Designing a minibinder for a cyanobacterial HPt domain

The starting design is a helical, 79-residue minibinder that rests its first and third helices against a largely helical face of an HPt domain-containing protein from Cyanophyceae. All structures and outcomes here are computed, and none has been measured.

Target: MVRINTMFENIEASAIIDISKILQNYPEFADLPTLDIDTFQGLRQLIDDDLAFSDLVTSYLNSAEKLIDEIQIGFANQDSRQFSLSAHSLKSTSASIGAVRLSQICNYLEQIGKTGKISISHNILHLLTNEYEQVIQAIQIPAIKFMAE

Starting binder: MSYKEEIRKIVKEIFEKEKEADEEKVLKLYIKLIRILFKEGLSDSKHYKNAFEAYLDDEDLGSDEEKEEMKRIKEKAES

This is the structural model for those sequences.
Amino acid sequence: MVRINTMFENIEASAIIDISKILQNYPEFADLPTLDIDTFQGLRQLIDDDLAFSDLVTSYLNSAEKLIDEIQIGFANQDSRQFSLSAHSLKSTSASIGAVRLSQICNYLEQIGKTGKISISHNILHLLTNEYEQVIQAIQIPAIKFMAE
Amino acid sequence: MSYKEEIRKIVKEIFEKEKEADEEKVLKLYIKLIRILFKEGLSDSKHYKNAFEAYLDDEDLGSDEEKEEMKRIKEKAES
Repeated sequence: MVRINTMFENIEASAIIDISKILQNYPEFADLPTLDIDTFQGLRQLIDDDLAFSDLVTSYLNSAEKLIDEIQIGFANQDSRQFSLSAHSLKSTSASIGAVRLSQICNYLEQIGKTGKISISHNILHLLTNEYEQVIQAIQIPAIKFMAE
Repeated sequence: MSYKEEIRKIVKEIFEKEKEADEEKVLKLYIKLIRILFKEGLSDSKHYKNAFEAYLDDEDLGSDEEKEEMKRIKEKAES
């Protein structure tokens, strides 16, 4: 059993960004769910039209993708106003669909941009993009779709 | 048009205008959303709460008339 498993595990660990370790530095995010099911399903019930709701969720995802790109561009260019405005927008739209962890990550980024200096590690941007992927996966969980009926 | 379809259109427009980062247009859309949710008796919903929090976050961009209206709605919703 002296296989290369330990070597492969070490290579994988060094090549993988450890999101759970990043989250340890931000308990205000770590304690939040990716998706507040009551908010998401409440919106679906409020709209009361599954095709219209699906279109609305698609609109959110398209908007979120663009806003994340703009946050990253703002960081790269040290454009604190674009960074703060795009984070503010994503905070609000994410709260609306129940993406509460993504919303709070964006609230943090907004506050950083408001200082006029974007002094953050790339780790928080990795957390942002990973959390968006988690939102996409959470929205596709079949149990959530069944409960909306 | 039903109020549910009107809500859907407003929320979709918020998502479209938010990616343009036009804070003043988005504030007016949240005000419209709050008006409908209040009129339809949905002021105890999470969506009313979220919309009002979004409004308060950018409240300074609103007119004095809009601020007074939102203050009155909040008072009535909490009574």

Each design is compared with the template, the best binder so far. Edited residues always belong to the binder, and the partners they touch belong to the target.

Design 1. Problem: F15, in helix 1, lies against target L56, S59, Y60, T93, S96 and I97, and its backbone hydrogen-bonds to S63. What does F15E do? Solution: The edit is predicted to be severely damaging, and no reliable pose emerges. This largely nonpolar pocket probably cannot accommodate a charge in place of a ring.

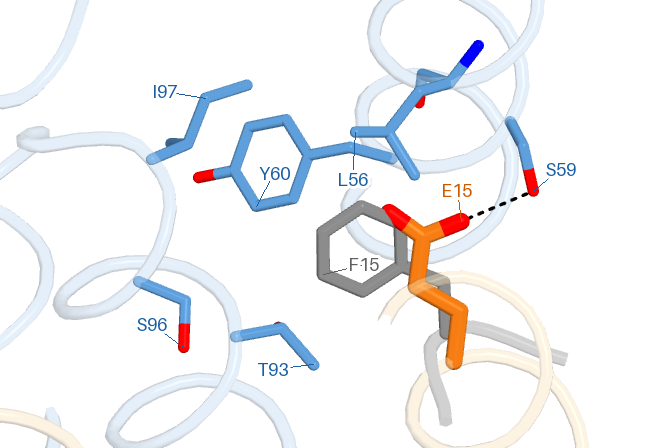
F15E beside target L56, Y60, T93 and I97, with the old side chain gray, the new one orange and target residues blue. Dashes in these pictures mark polar contacts in a single prediction; the text counts only contacts that most of the models share.

Design 2. Problem: I7 touches target L46, E18 hydrogen-bonds to S89 and meets T93, and N50 bonds to the A95 backbone. How do I7L, E18M and N50K fare together? Solution: The modelled interaction gets much weaker, with no dependable placement. Lost hydrogen bonds may contribute, but no edit can be singled out.

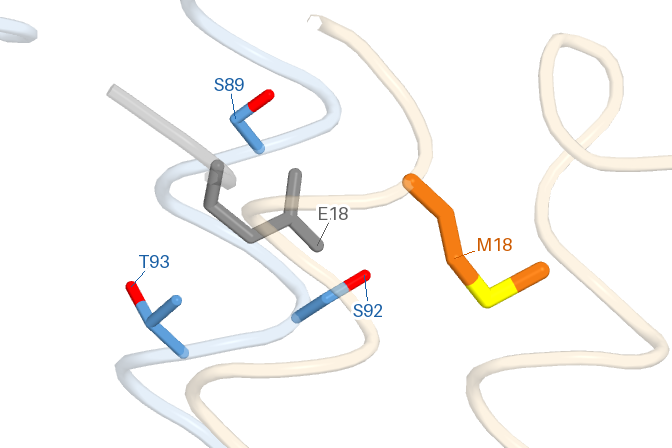
E18M, overlaid on the template's pose, near target S89, S92 and T93.

Design 3. Problem: E16, in helix 1, only grazes target S59. What follows from E16N? Solution: The edit is predicted to be neutral, and the template stays. N16 has no lasting partner, suggesting that this position contributes little.

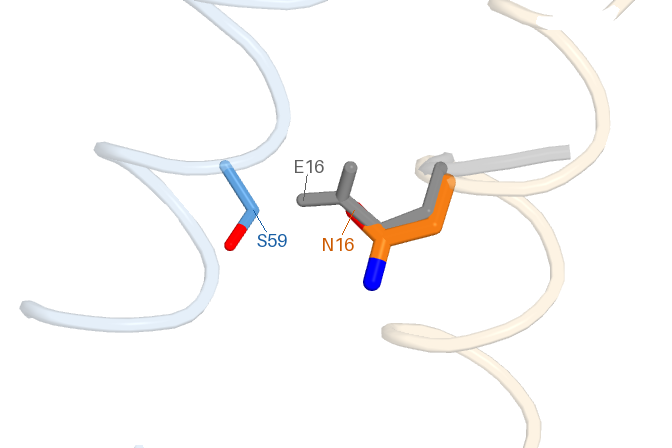
E16N beside target S59.

Design 4. Problem: F15 occupies the pocket lined by target L56, Y60 and I97. What happens with F15L? Solution: It is predicted to weaken binding greatly, leaving the pose uncertain. Hydrophobicity alone seems insufficient, and the pocket probably needs the ring's size and flat shape.

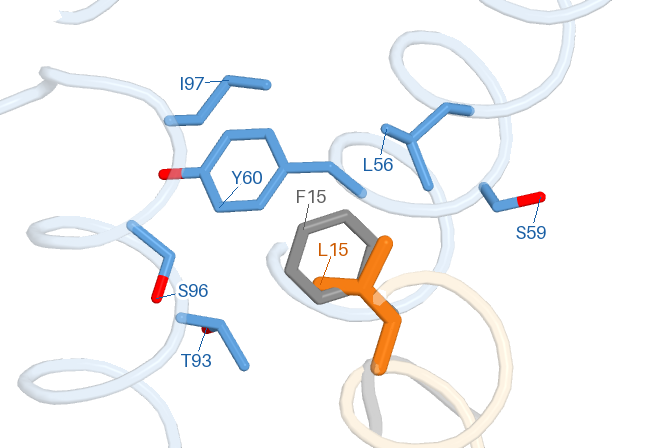
F15L among target L56, Y60, T93 and I97.

Design 5. Problem: R8 rests on target I47 and A52, E18 bonds to S89, and D58 bonds to H88. What comes of R8W, E18K and D58F? Solution: The set is computed to be unfavorable. W8 adds L56 and a bond to the A52 backbone, and binder K12 and E16 gain bonds to S59. However, K18 has no stable partner and F58 merely leans on H88, so those polar losses may outweigh the gains.

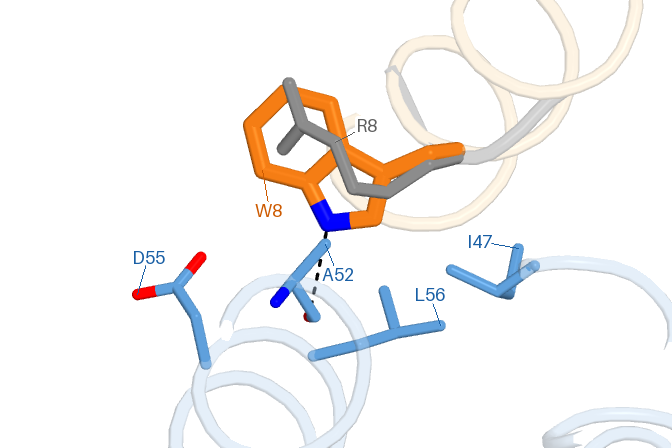
R8W near target I47, A52, D55 and L56.

Design 6. Problem: F15 sits in its pocket, Y30 brushes target S92 and S96, and D57 engages H88 and K91. How does the combination of F15L, Y30A and D57E perform? Solution: It is predicted to be highly deleterious and cannot be placed reliably. F15L does as much alone, so little can be learned about the other edits.

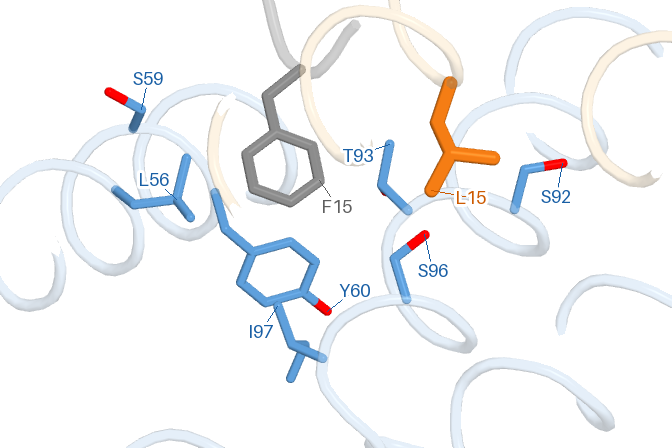
F15L, overlaid on the template's pose, among target L56, Y60, T93 and I97.

Design 7. Problem: D57, in helix 3, hydrogen-bonds to target H88 and forms a salt bridge with K91, close to the like-charged E110. What does D57G do? Solution: The modelled interaction gets weaker. Glycine keeps neither partner and may loosen the helix, which apparently costs more than escaping E110 saves.

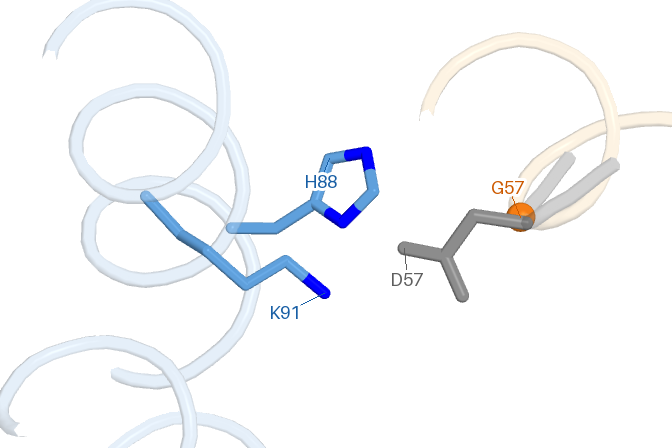
D57G beside target H88 and K91.

Design 8. Problem: Along helix 1, F15 fills its pocket, E16 skims target S59, and E18 bonds to S89. What results from F15I, E16D and E18D? Solution: The trio is predicted to be very damaging. The binder adopts a different pose, with I15 on D55 and L56, D18 bonded to S59 and D16 unengaged. Losing the ring is a plausible cause, given the other edits at 15.

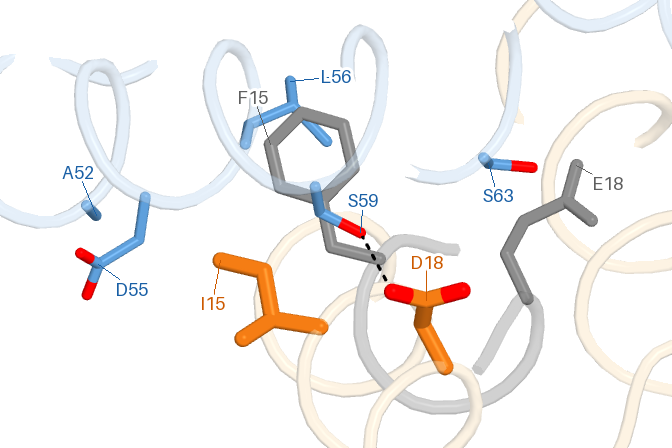
F15I and E18D near target D55, L56 and S59, with the template superimposed.

Design 9. Problem: K12 pairs with target D55 and touches L56 and S59, E16 grazes S59, and K46 pairs with D36 beside T39. What is the effect of K12N, E16N and K46F? Solution: Together they are predicted to weaken binding. N12 keeps L56 and bonds to S59, N16 is unengaged, and F46 lies on D38 and T39. Since E16N alone is neutral, the vanished salt bridges are the likelier cause.

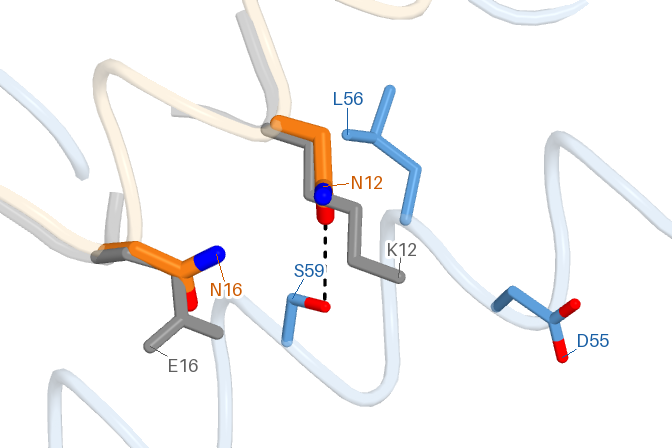
K12N and E16N near target D55, L56 and S59.

Design 10. Problem: K12 pairs with target D55, E18 bonds to S89, and the binder's loop residue L42 just reaches L46. How do K12V, E18I and L42P fare? Solution: They are computed to be strongly unfavorable, giving no trustworthy pose. Nonpolar side chains cannot keep those polar links, and proline may distort the loop, but these effects cannot be separated.

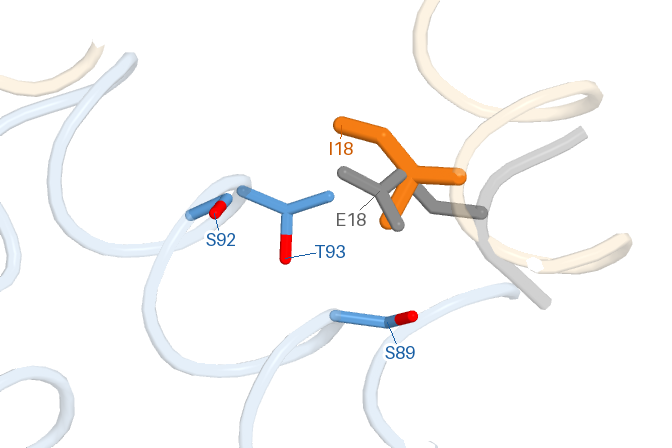
E18I near target S89, S92 and T93.

Design 11. Problem: I7, in helix 1, sits against target L46. What does I7K change? Solution: The edit is predicted to be tolerated, without gain, so the template stays. K7 hardly reaches L46, and the pose shifts: binder V11 moves from L56 to L46, K12 loses D55 and L56, and R8 gains D49 and a bond to the I47 backbone. These changes may roughly cancel.

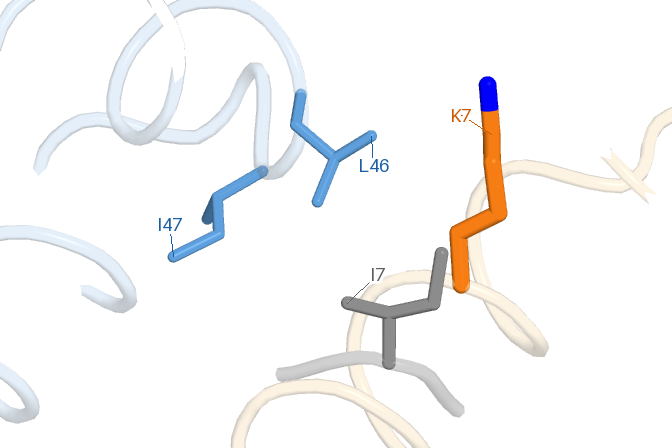
I7K beside target L46 and I47.

Design 12. Problem: R8, in helix 1, lies across target I47 and A52. What follows from R8D? Solution: The edit is predicted to strengthen binding, and this design becomes the template. D8 retains only I47, while binder K12 gains a bond to the A52 backbone and closer packing on D55. The short acid may leave room for K12 and help position it one helical turn away.

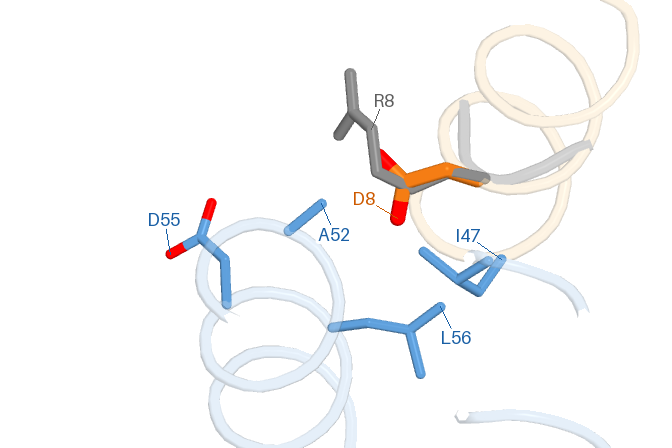
R8D near target I47, A52, D55 and L56.

Design 13. Problem: D8 touches target I47. What does D8E do? Solution: It is computed to be unfavorable. E8 reaches A52 as well as I47, but comes near the negative D55, and binder K12 loses its recent gains. The extra methylene probably brings both repulsion and crowding.

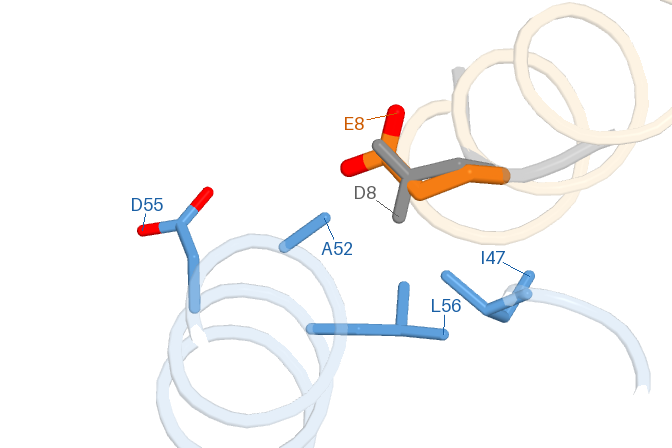
D8E near target I47, A52, D55 and L56.

Design 14. Problem: Y3 brushes target L46, and K76 has no regular partner. H47, in helix 3, nestles against G42, L43 and L46 and bonds to the L43 backbone. What comes of Y3W, H47P and K76L? Solution: The modelled interaction gets far weaker, with no credible pose. H47P is the main suspect, though untested alone, because proline removes those side-chain contacts and tends to disrupt helices.

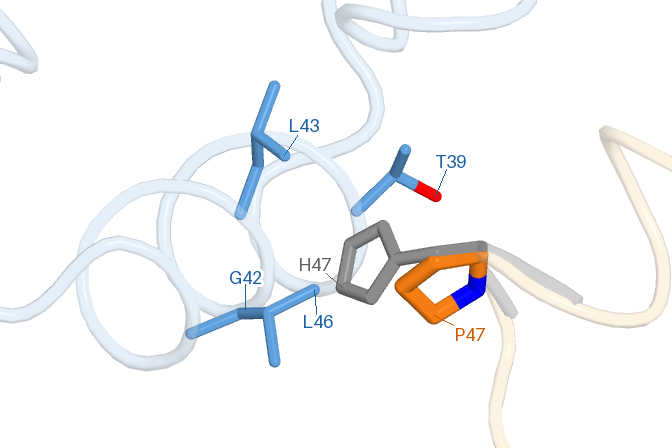
H47P, overlaid on the template's pose, near target T39, G42, L43 and L46.

Design 15. Problem: E18 bonds to target S89 through both side chain and backbone, L37 grazes L46, and K46 pairs with D36. How do E18D, L37I and K46L perform? Solution: They are predicted to be severely deleterious, and the placement is unresolved. Aspartate may be too short for S89 and leucine cannot form a salt bridge, though neither edit is tested separately.

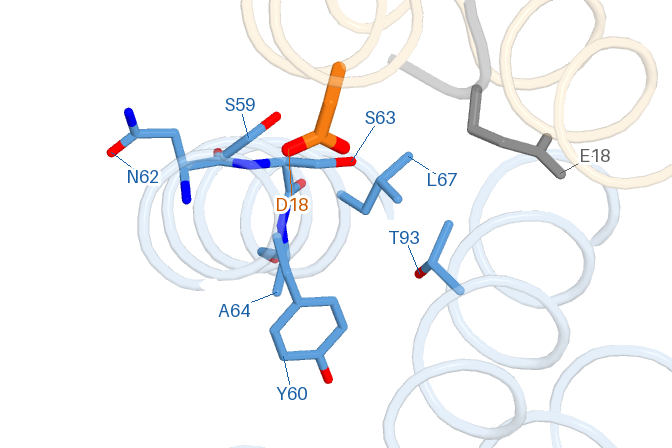
E18D, overlaid on the template's pose, near target S59, Y60, S63 and T93.

Design 16. Problem: E16 now has no stable partner, L37 skims target L46, and D57 touches H88 and pairs with K91. What results from E16T, L37F and D57M? Solution: The combination is predicted to weaken binding sharply. T16 stays unengaged, F37 rests on L46, M57 keeps only H88, and binder Y30 gains a bond to S92. The lost K91 salt bridge and binder N50's lost bond to A95 may matter, but the contacts do not fully explain so large a drop.

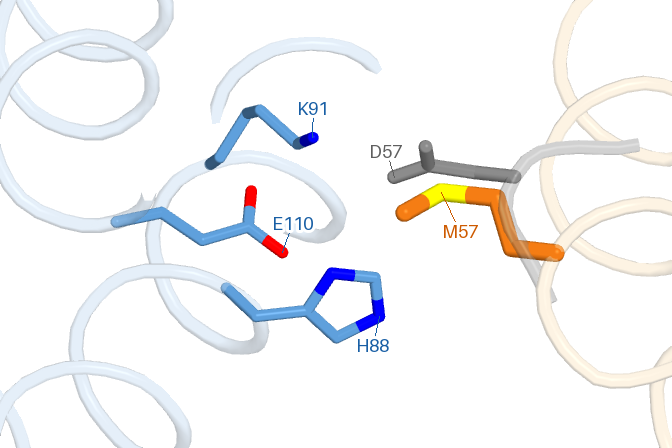
D57M near target H88, K91 and E110.

Design 17. Problem: Loop residue A21 and helix 3's E53 lack regular partners, while E23, in helix 2, pairs with target R81 and touches L85. What do A21L, E23H and E53Q do? Solution: The set is predicted to be beneficial and is carried forward. L21 covers L85 and S86, H23 trades R81 for packing on H88 and a bond to S89 while keeping L85, and Q53 stays unengaged. Binder E18 and Y30 gain bonds to S92, while D57 leaves H88. Fuller coverage around L85 probably helps, though no single edit can claim the credit.

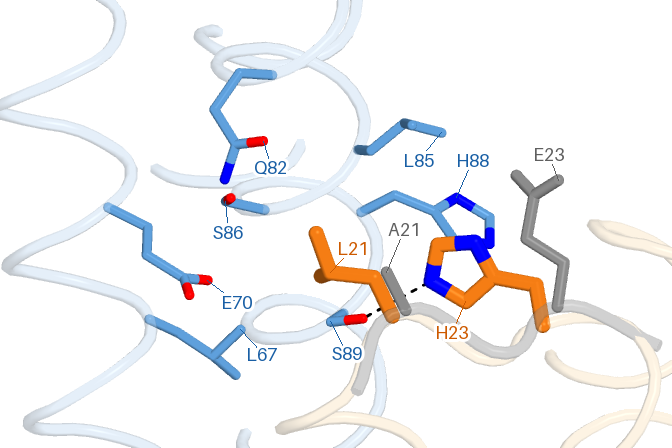
E23H and A21L near target L85, S86, H88 and S89.

Design 17 is the best overall. It carries R8D, A21L, E23H and E53Q, has a confidently modelled interface, and is predicted to bind far more strongly than the start.

Final binder: MSYKEEIDKIVKEIFEKEKELDHEKVLKLYIKLIRILFKEGLSDSKHYKNAFQAYLDDEDLGSDEEKEEMKRIKEKAES

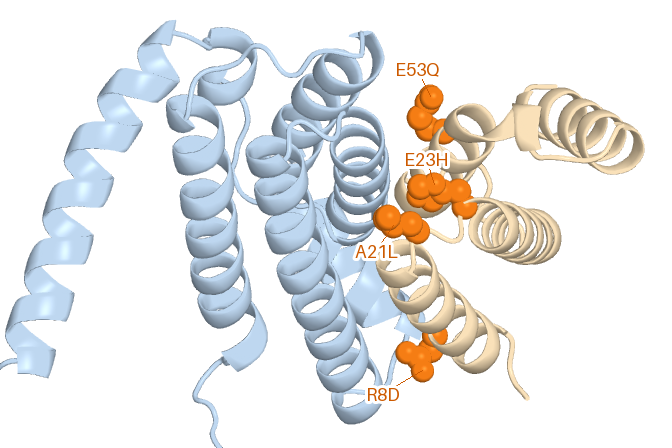
The final complex, with the target pale blue, the binder pale orange and side chains that differ from the start as orange spheres.

The predictions favor a phenylalanine at binder position 15, set against target L56, Y60 and T93. Single edits also support a short acid at 8 and an aspartate at 57 facing target K91. Evidence from combined edits, which is less certain, favors lysines at 12 and 46 opposite target D55 and D36, glutamate at 18 for target S89 and S92, histidine at 47 by target L43, and leucine at 21 with histidine at 23 around target L85. Binder positions 7 and 16 appear more forgiving. The predictions argue against charged or smaller aliphatic side chains at 15, a longer acid at 8, glycine at 57 and, more tentatively, proline within helix 3 or trading salt bridges for nonpolar contact.